The target is the chaperone NapD from Gammaproteobacteria.

Target sequence: MTEILHIASFIVRHREPGASALDDFLTGAPQMQCVARADGRSIVLCEGESETELMQAIDALQALQGVLGVSLVYHHAEPRDELLQEIEP

Starting nanobody, numbered sequentially along the chain: QVQLVETGGGLVQPGGSLKLSCAASGSKGIFYAMGWYRQAPGKQRELVATMLLGGATLSEDSVKGRFTISRDNAKNTVYLQMNSLKPEDTAVYYCNAVRSRGGIKQYWGQGTQVTVSS

This is the structural model for those sequences.
């Protein structure tokens, strides 16, 4: 019984207050993480179980105060079991 | 035991060029993002440029037009071509790689010194 994991990244464009709003939001969203930020743009990586979940994440990010836009820039789906076999001792 | 090894740092004159390389080992898969950060004395580590698996990039405005990031995904290697170097580019440059495998995980290299001075 193999579950499919969706991995997506968003570019979030924001003003300075938007960076704080994004960081606060991500504290409560363990499936998402800001992995890079420069000059009013943040890359947010998201793991989800469906495309619907990813679209809901986009909507939530777009609703944050100070966020000007969210673009989905990469989407990949793969079996979850392969992800758990990442690193050799 | 993902390991990131940076090469290509050094001392150059203003206006000069350097090419940094970072190879990742210890992972069977492809990294979602690979890129470069830098830290000057007394400053926080800051993004220079990163490239996502699909080819999209993010870079700080101060290096746009001067630095070019590229990747060879088959080799799990990221490159940074640095042209028109300025004294303010002087910093330790760190390779960064991001995986998504049962949770988002980031890896860092040991850093390579880039010094731009007359």
């Amino acid at each position: 019984m193999t579950e499919i994991l969706h991995i997506a990244s968003f570019i979030v464009r924001h003003r300075e207050p938007g960076a704080s709003a994004l960081d606060d939001f991500l504290t409560g969203a363990p499936q998402m993480q800001c992995v890079a930020r420069a000059d009013g743009r943040s890359i947010v990586l998201c793991e989800g179980e469906s495309e619907t979940e990813l679209m809901q994440a986009i909507d939530a990010l777009q609703a944050l105060q100070g966020v000007l836009g969210v673009s989905l820039v990469y989407h990949h789906a793969e079996p979850r079991d392969e992800l758990l076999q990442e690193i050799e001792p | 035991q993902v390991q990131l090894v940076e090469t290509g740092g050094g001392l150059v004159q203003p206006g000069g060029s350097l090419k940094l390389s970072c190879a990742a080992s210890g992972s069977k898969g492809i990294f979602y993002a690979m890129g470069w950060y830098r830290q000057a004395p007394g400053k926080q580590r800051e993004l220079v440029a990163t490239m996502l698996l699909g080819g999209a990039t993010l870079s700080e405005d101060s290096v746009k037009g001067r630095f070019t990031i590229s990747r060879d995904n088959a080799k799990n290697t990221v490159y940074l071509q640095m042209n028109s170097l300025k004294p303010e580019d002087t910093a330790v440059y760190y390779c960064n790689a991001v995986r998504s495998r049962g949770g988002i995980k980031q890896y860092w290299g040991q850093g390579t010194q880039v010094t731009v001075s007359s």

Nothing here was tested at the bench: all structures and effects on binding are computed predictions.

The starting nanobody is the first template, the design to beat. Its Gly29 in CDR1 has no steady contact, while Arg101 in CDR3 hydrogen-bonds to the backbone of target Glu82 and lies against Leu83 and Glu86. Would Gly29Arg + Arg101Gly likely compromise the binder's hold?

Result: Unlikely; the predicted hold tightens, and this becomes the template. Arg29 takes over target Leu83 and Glu86 and forms a salt bridge with Glu78, while the Gly101 backbone bonds to Glu47. Moving the arginine may let both loops fit this acidic region, though neither swap is tested alone.

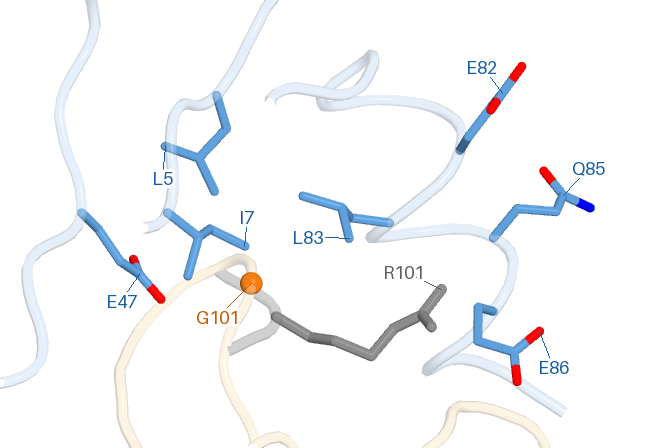
Arg101Gly near target Glu47, Glu82, Leu83 and Glu86, with the old side chain gray, the new one orange and target residues blue. Here and below, any dashes link polar atoms that lie close in one sampled model; a bond that most other predictions lack is treated as absent in the text.

Binder Lys28 grazes target Glu86, Leu53 in CDR2 rests on Tyr74, and Gly101 bonds to Glu47. Is Lys28Ala + Leu53Pro + Gly101Lys a predicted gain, loss or neutral change?

Result: Loss. Ala28 brushes target Pro89, Pro53 stays on Tyr74, and Lys101 keeps the backbone bond while reaching Leu83 and Ile87. These contacts do not explain the decline.

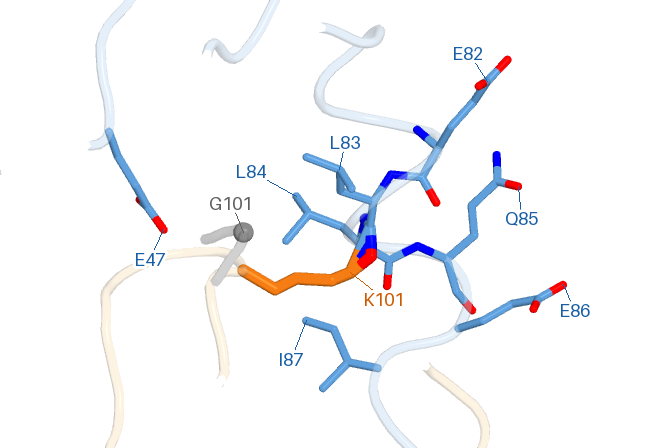
Gly101Lys beside target Glu47, Leu83 and Ile87.

Binder Gly54 skims target Tyr74, and the backbones of Gly101 and Gly103 both bond to Glu47. Is Gly54Tyr + Gly101Leu + Gly103Asp predicted to bind better than, worse than or the same as the template?

Result: Worse. Tyr54 meets target Tyr74 and Leu101 meets Leu84, but both bonds to Glu47 disappear, as does the Arg29 salt bridge. Added side chains may disturb the CDR3 turn.

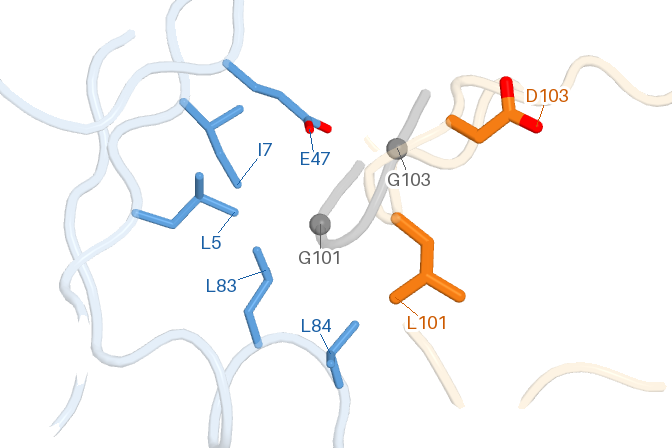
Gly101Leu + Gly103Asp near target Glu47 and Leu84.

Binder Ser27 has no regular partner, Leu53 rests on target Tyr74, and Leu58 covers Ala36, Arg41 and Ile43. True or false: Ser27His + Leu53Phe + Leu58Gln weakens predicted binding.

Result: True, by a wide margin. His27 grazes target Ile87 and Phe53 stays on Tyr74. Gln58 keeps Ile43 and bonds to the Arg41 backbone, but leaves Ala36. A polar group may suit this greasy spot poorly, although any of the swaps could contribute.

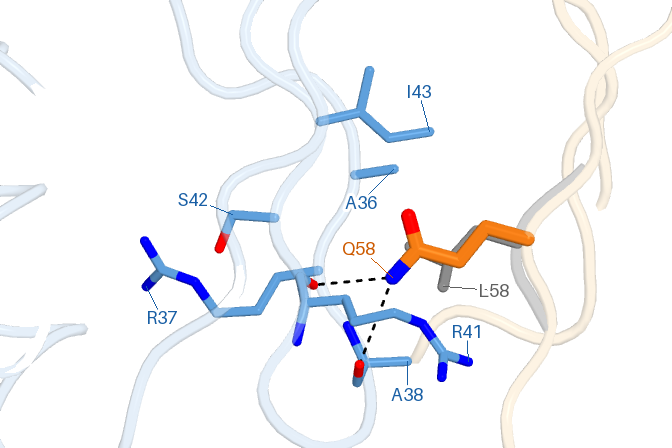
Leu58Gln by target Ala36, Arg41 and Ile43.

Binder Gly102 only brushes target Leu5 and Glu47. Would Gly102Asp likely loosen the binder's grip?

Result: Unlikely; the predicted grip is about the same, and the template stands. Asp102 leans on target Ile87 without finding a charged partner, which may be why it adds little.

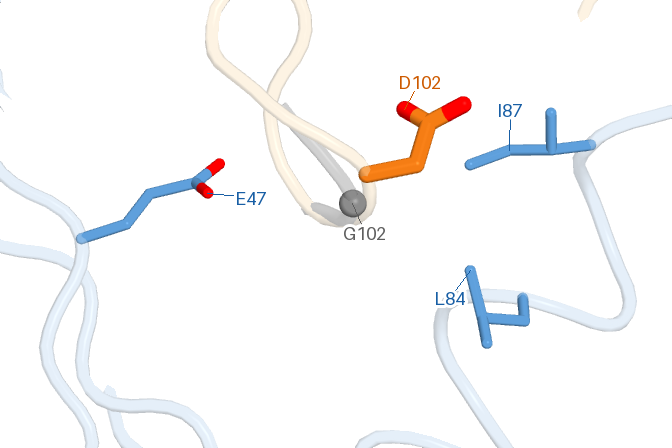
Gly102Asp near target Glu47 and Ile87.

Binder Ser27 lacks a steady contact, whereas Ile104 in CDR3 nestles among target Met32, Gln33, Leu45 and Glu47. Label Ser27Lys + Ile104Lys as a predicted gain, loss or neutral change.

Result: Loss. Lys27 reaches target Ile87. Lys104 bonds to the Met32 backbone and keeps Gln33, but leaves Leu45 and Glu47, and binder Gly103 loses its bond to Glu47. A flexible, charged side chain probably fills this niche less well than isoleucine.

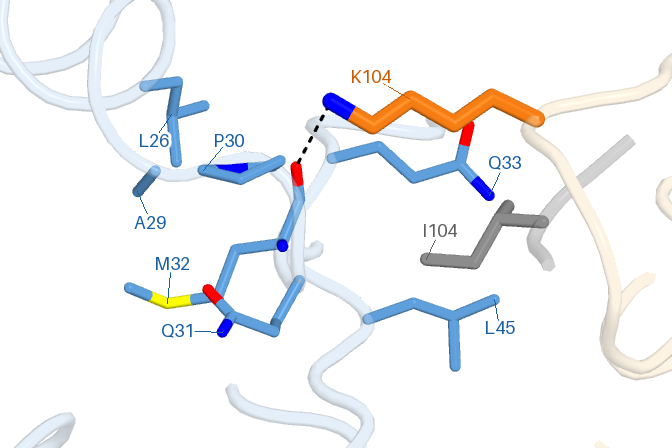
Ile104Lys beside target Met32, Gln33 and Leu45.

Binder Arg29 pairs with target Glu78 and touches Leu83 and Glu86, while Val98 sits on Val35. Should Arg29Asn + Val98Leu bind better, worse or the same?

Result: Worse, in the prediction. Short, uncharged Asn29 merely grazes target Gln85. Leu98 retains Val35, but binder Ile104 loses contacts and Gln106 loses its bond to target Gln33. Either the missing arginine or crowding by leucine could be responsible.

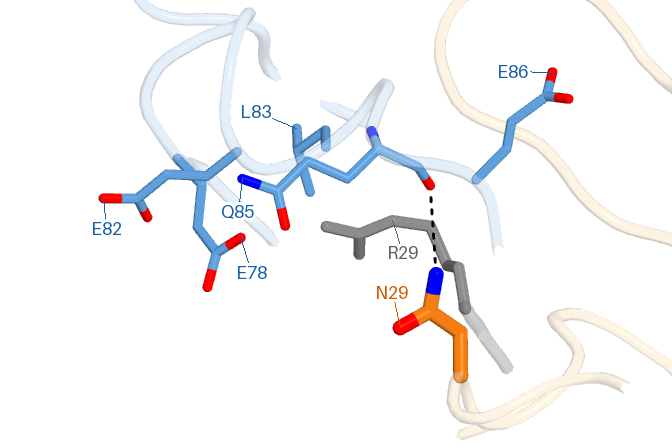
Arg29Asn near target Glu78, Leu83, Gln85 and Glu86.

Binder Lys28 makes only glancing contact with target Glu86. True or false: with Lys28Arg, the binder is expected to hold less well.

Result: False; predicted binding is about equal, so the swap is not kept. Arg28 settles against target Glu86 and adds a backbone hydrogen bond, apparently too little to matter alone.

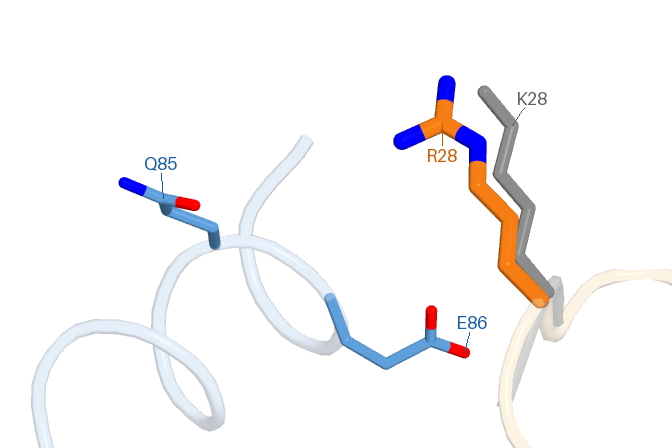
Lys28Arg beside target Gln85 and Glu86.

In CDR2, binder Leu52 lies against target Ile43, and Thr57 has no steady contact. Would Leu52Val + Thr57Ile likely compromise binding?

Result: Unlikely; predicted binding hardly moves, and the template stays. The shorter Val52 scarcely reaches target Ile43, and Ile57 finds no partner. This suggests the leucine's contact contributes little.

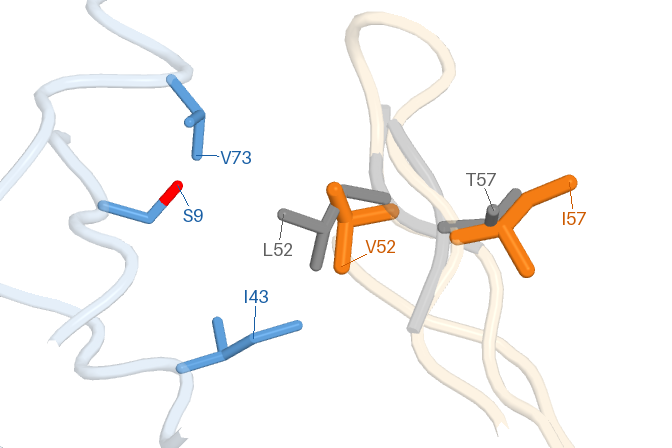
Leu52Val + Thr57Ile near target Ser9 and Ile43.

Binder Lys28 grazes target Glu86, Ser100 touches Ile7 and hydrogen-bonds to Glu47, and Gly102 skims Leu5 and Glu47. Is Lys28Arg + Ser100Ala + Gly102Asp a predicted gain, loss or neutral change?

Result: Gain, giving a new template. Arg28 makes a backbone bond to target Glu86 and touches Glu88, Ala100 fits against Ile7 and Glu47, and Asp102 meets Leu84. Binder Arg29 loses its salt bridge, so that pairing seems dispensable. The swaps at 28 and 102 were each neutral alone, which points to either alanine's nonpolar fit or the combination.

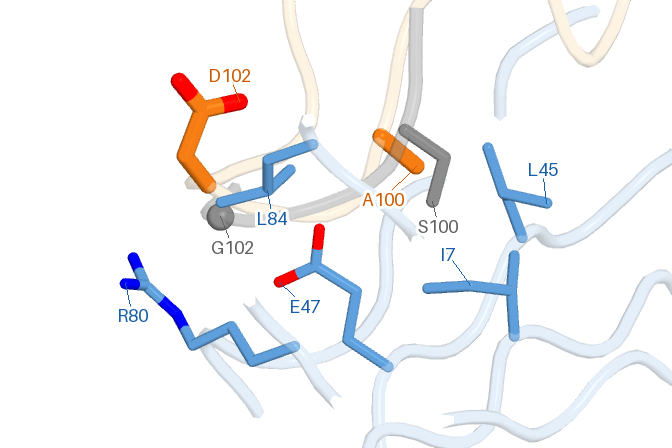
Ser100Ala + Gly102Asp near target Ile7, Glu47 and Leu84.

Binder Gly101 bonds through its backbone to target Glu47. Is Gly101Pro predicted to be better, worse or the same?

Result: Worse. Pro101 touches target Leu5, Ile7, Glu47 and Leu83, and the Arg29 salt bridge returns, but the backbone bond is gone. Proline has no amide hydrogen to donate and stiffens the loop, which probably outweighs the added packing.

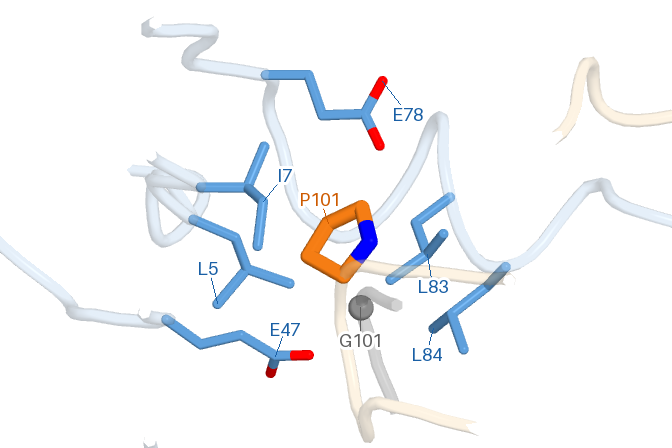
Gly101Pro among target Leu5, Ile7, Glu47 and Leu83.

Binder Leu52 rests on target Ile43. True or false: Leu52Tyr lowers predicted affinity.

Result: False; predicted affinity rises, and this becomes the template. The binder shifts, placing Tyr52 against target Ser9 and Tyr74 and binder Arg28 and Ile30 against target Ile87. Binder Tyr37 gives up its bond to target Val35. The broad ring likely favors this new seating on the target's strands.

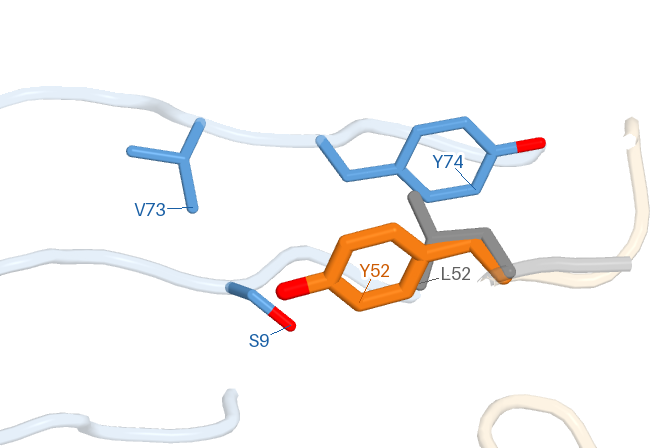
Leu52Tyr near target Ser9 and Tyr74, with the old binder laid onto the new pose.

Binder Tyr52 touches target Ser9 and Tyr74, Leu58 now covers Ile11 and Val73, and Asn96 brushes Val35. Would Tyr52Lys + Leu58Arg + Asn96Ser likely compromise the hold?

Result: Yes; the predicted hold is far weaker. No reliable binding arrangement emerges, so new contacts cannot be described. Two positive charges on a largely nonpolar patch are a plausible cause.

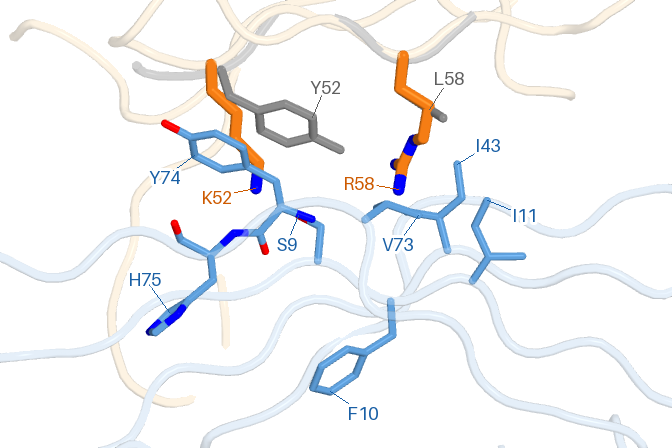
Tyr52Lys + Leu58Arg near target Ser9, Ile11, Val73 and Tyr74, with the variant laid onto the template's pose.

Binder Leu53 now leans on target His76. Label Leu53Pro as a predicted gain, loss or neutral change.

Result: Loss. Pro53 contacts target Tyr74 instead, including through a backbone bond, while neighboring Gly54 loses its own bond to Tyr74. Proline may constrain CDR2 unfavorably, which would also fit the earlier variant containing it.

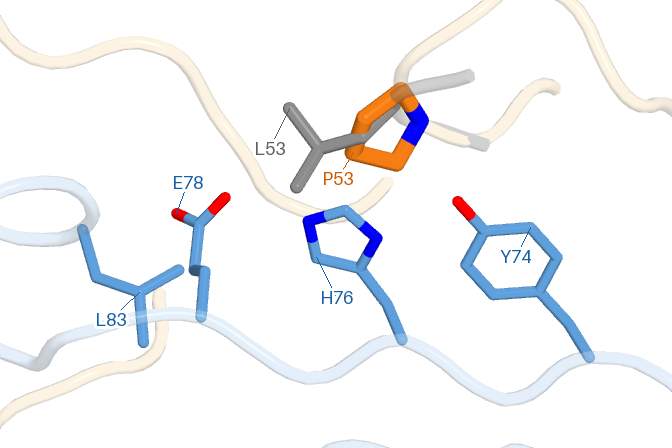
Leu53Pro beside target Tyr74 and His76.

Binder Tyr32 touches target Ile7, Tyr74 and His76 and hydrogen-bonds to Ser9. Ile104 bonds through its backbone to Gln33 and contacts Leu45, Cys46 and Glu47. Should Tyr32Asn + Ile104Val bind better, worse or the same?

Result: Much worse, by prediction, and the binder shifts. Asn32 only skims target Ile7, Leu45 and His76, with no bonds to Ser9. Val104 keeps its contacts apart from Cys46. Losing the ring and its hydroxyl looks the greater cost, though the swaps are not separated.

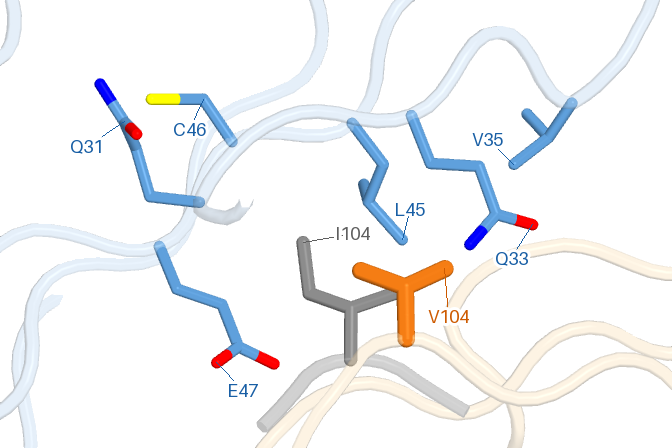
Ile104Val beside target Gln33, Leu45, Cys46 and Glu47.

Binder Tyr52 lies on target Ser9 and Tyr74, Leu53 on His76, and Asp102 on Leu84. True or false: Tyr52Lys + Leu53Glu + Asp102Tyr is expected to bind less well than the template.

Result: True, far less well. The binder moves, with Lys52 and Glu53 hardly reaching the target and its CDR1 losing Ile87. Tyr102 touches target Arg80 and Leu84. As with the previous Lys52 variant, charge in place of CDR2 packing is the suspected cause.

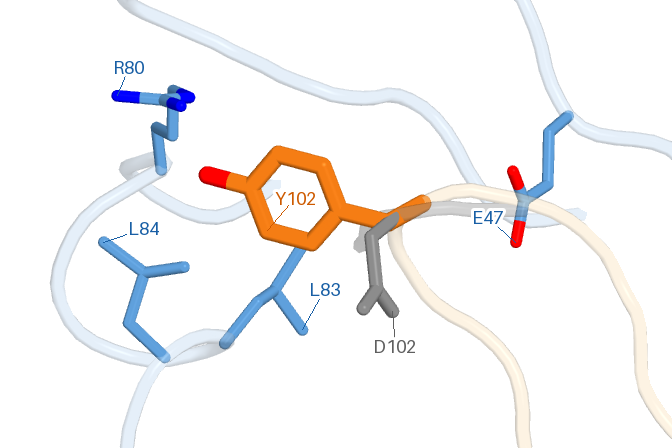
Asp102Tyr beside target Arg80 and Leu84.

The backbone of binder Gly103 bonds to target Glu47. Would Gly103Asp likely weaken the hold?

Result: Unlikely; the predicted hold is about the same, and the template is retained. Asp103 loses the bond and only grazes target Glu47. That bond appears expendable, and the two acids may stay far enough apart to limit repulsion.

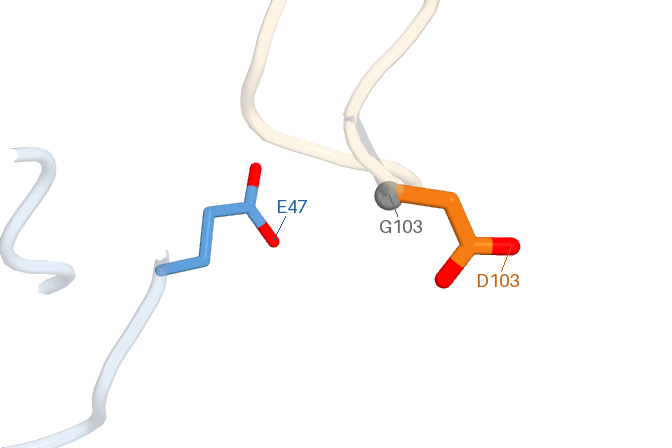
Gly103Asp beside target Glu47.

Binder Gly101 now makes backbone bonds to both target Glu47 and Arg80. Is Gly101Ser a predicted gain, loss or neutral change?

Result: Loss. Ser101 keeps the bond to target Arg80 but not Glu47. Binder Asp102 trades target Leu84 for a salt bridge with Arg80, without making up the difference. Even a small side chain seems to upset a turn suited to glycine.

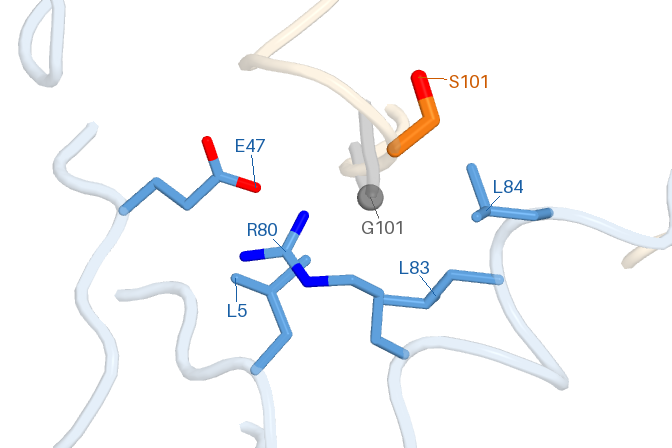
Gly101Ser near target Glu47, Arg80 and Leu84.

The backbone of binder Gly54 bonds to target Tyr74. Is Gly54Tyr predicted to bind better, worse or the same?

Result: About the same, so the template stands. Tyr54 gains target His76, but the backbone bond goes and binder Leu58 leaves target Val73, perhaps an even trade. With Gly103Asp also neutral, Gly101Leu is the likeliest cause of the earlier decline with all three, though that was on an older template.

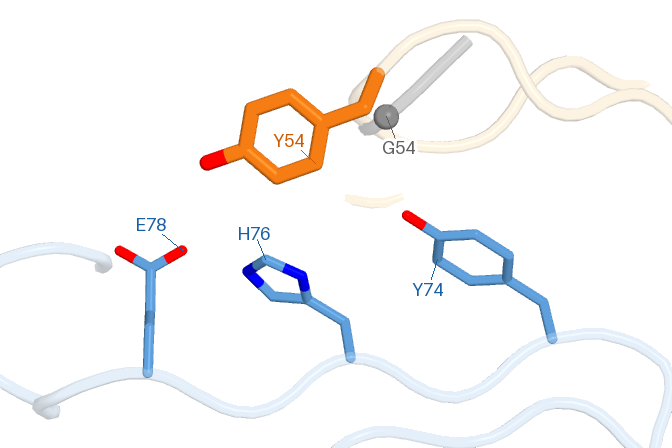
Gly54Tyr near target Tyr74 and His76.

The best design carries Lys28Arg + Gly29Arg + Leu52Tyr + Ser100Ala + Arg101Gly + Gly102Asp. It has a confidently modelled interface and is predicted to bind far better than the start.

Final sequence: QVQLVETGGGLVQPGGSLKLSCAASGSRRIFYAMGWYRQAPGKQRELVATMYLGGATLSEDSVKGRFTISRDNAKNTVYLQMNSLKPEDTAVYYCNAVRAGDGIKQYWGQGTQVTVSS

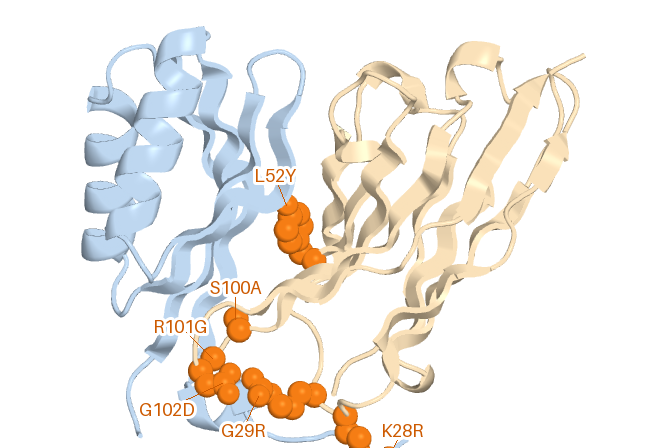
The final complex, with the target pale blue, the binder pale orange and side chains that differ from the start as orange spheres.

Against NapD, the predictions favor aromatic and nonpolar side chains across the target's strands. Binder Tyr32 and Tyr52 supply rings near target Ser9 and Tyr74, with Leu53 on His76 and Leu58 on Ile11 and Val73. In CDR3, they favor a small Ala100 against target Ile7, a flexible Gly101 whose backbone reaches Glu47 and Arg80, and a hydrophobic Ile104 by Leu45, with Gln106 bonding to Gln33. Long, basic Arg28 and Arg29 lie along the target's acidic tail at Glu86. Binder positions 54, 102 and 103 each tolerate a side chain.

The predictions argue against replacing binder Gly101 or putting proline at 53. From combined swaps only, they also disfavor charged or small polar residues at 32, 52, 53, 58 and 104, and shortening Arg29. An added salt bridge or extra packing is no sure gain if it disturbs how the loops sit.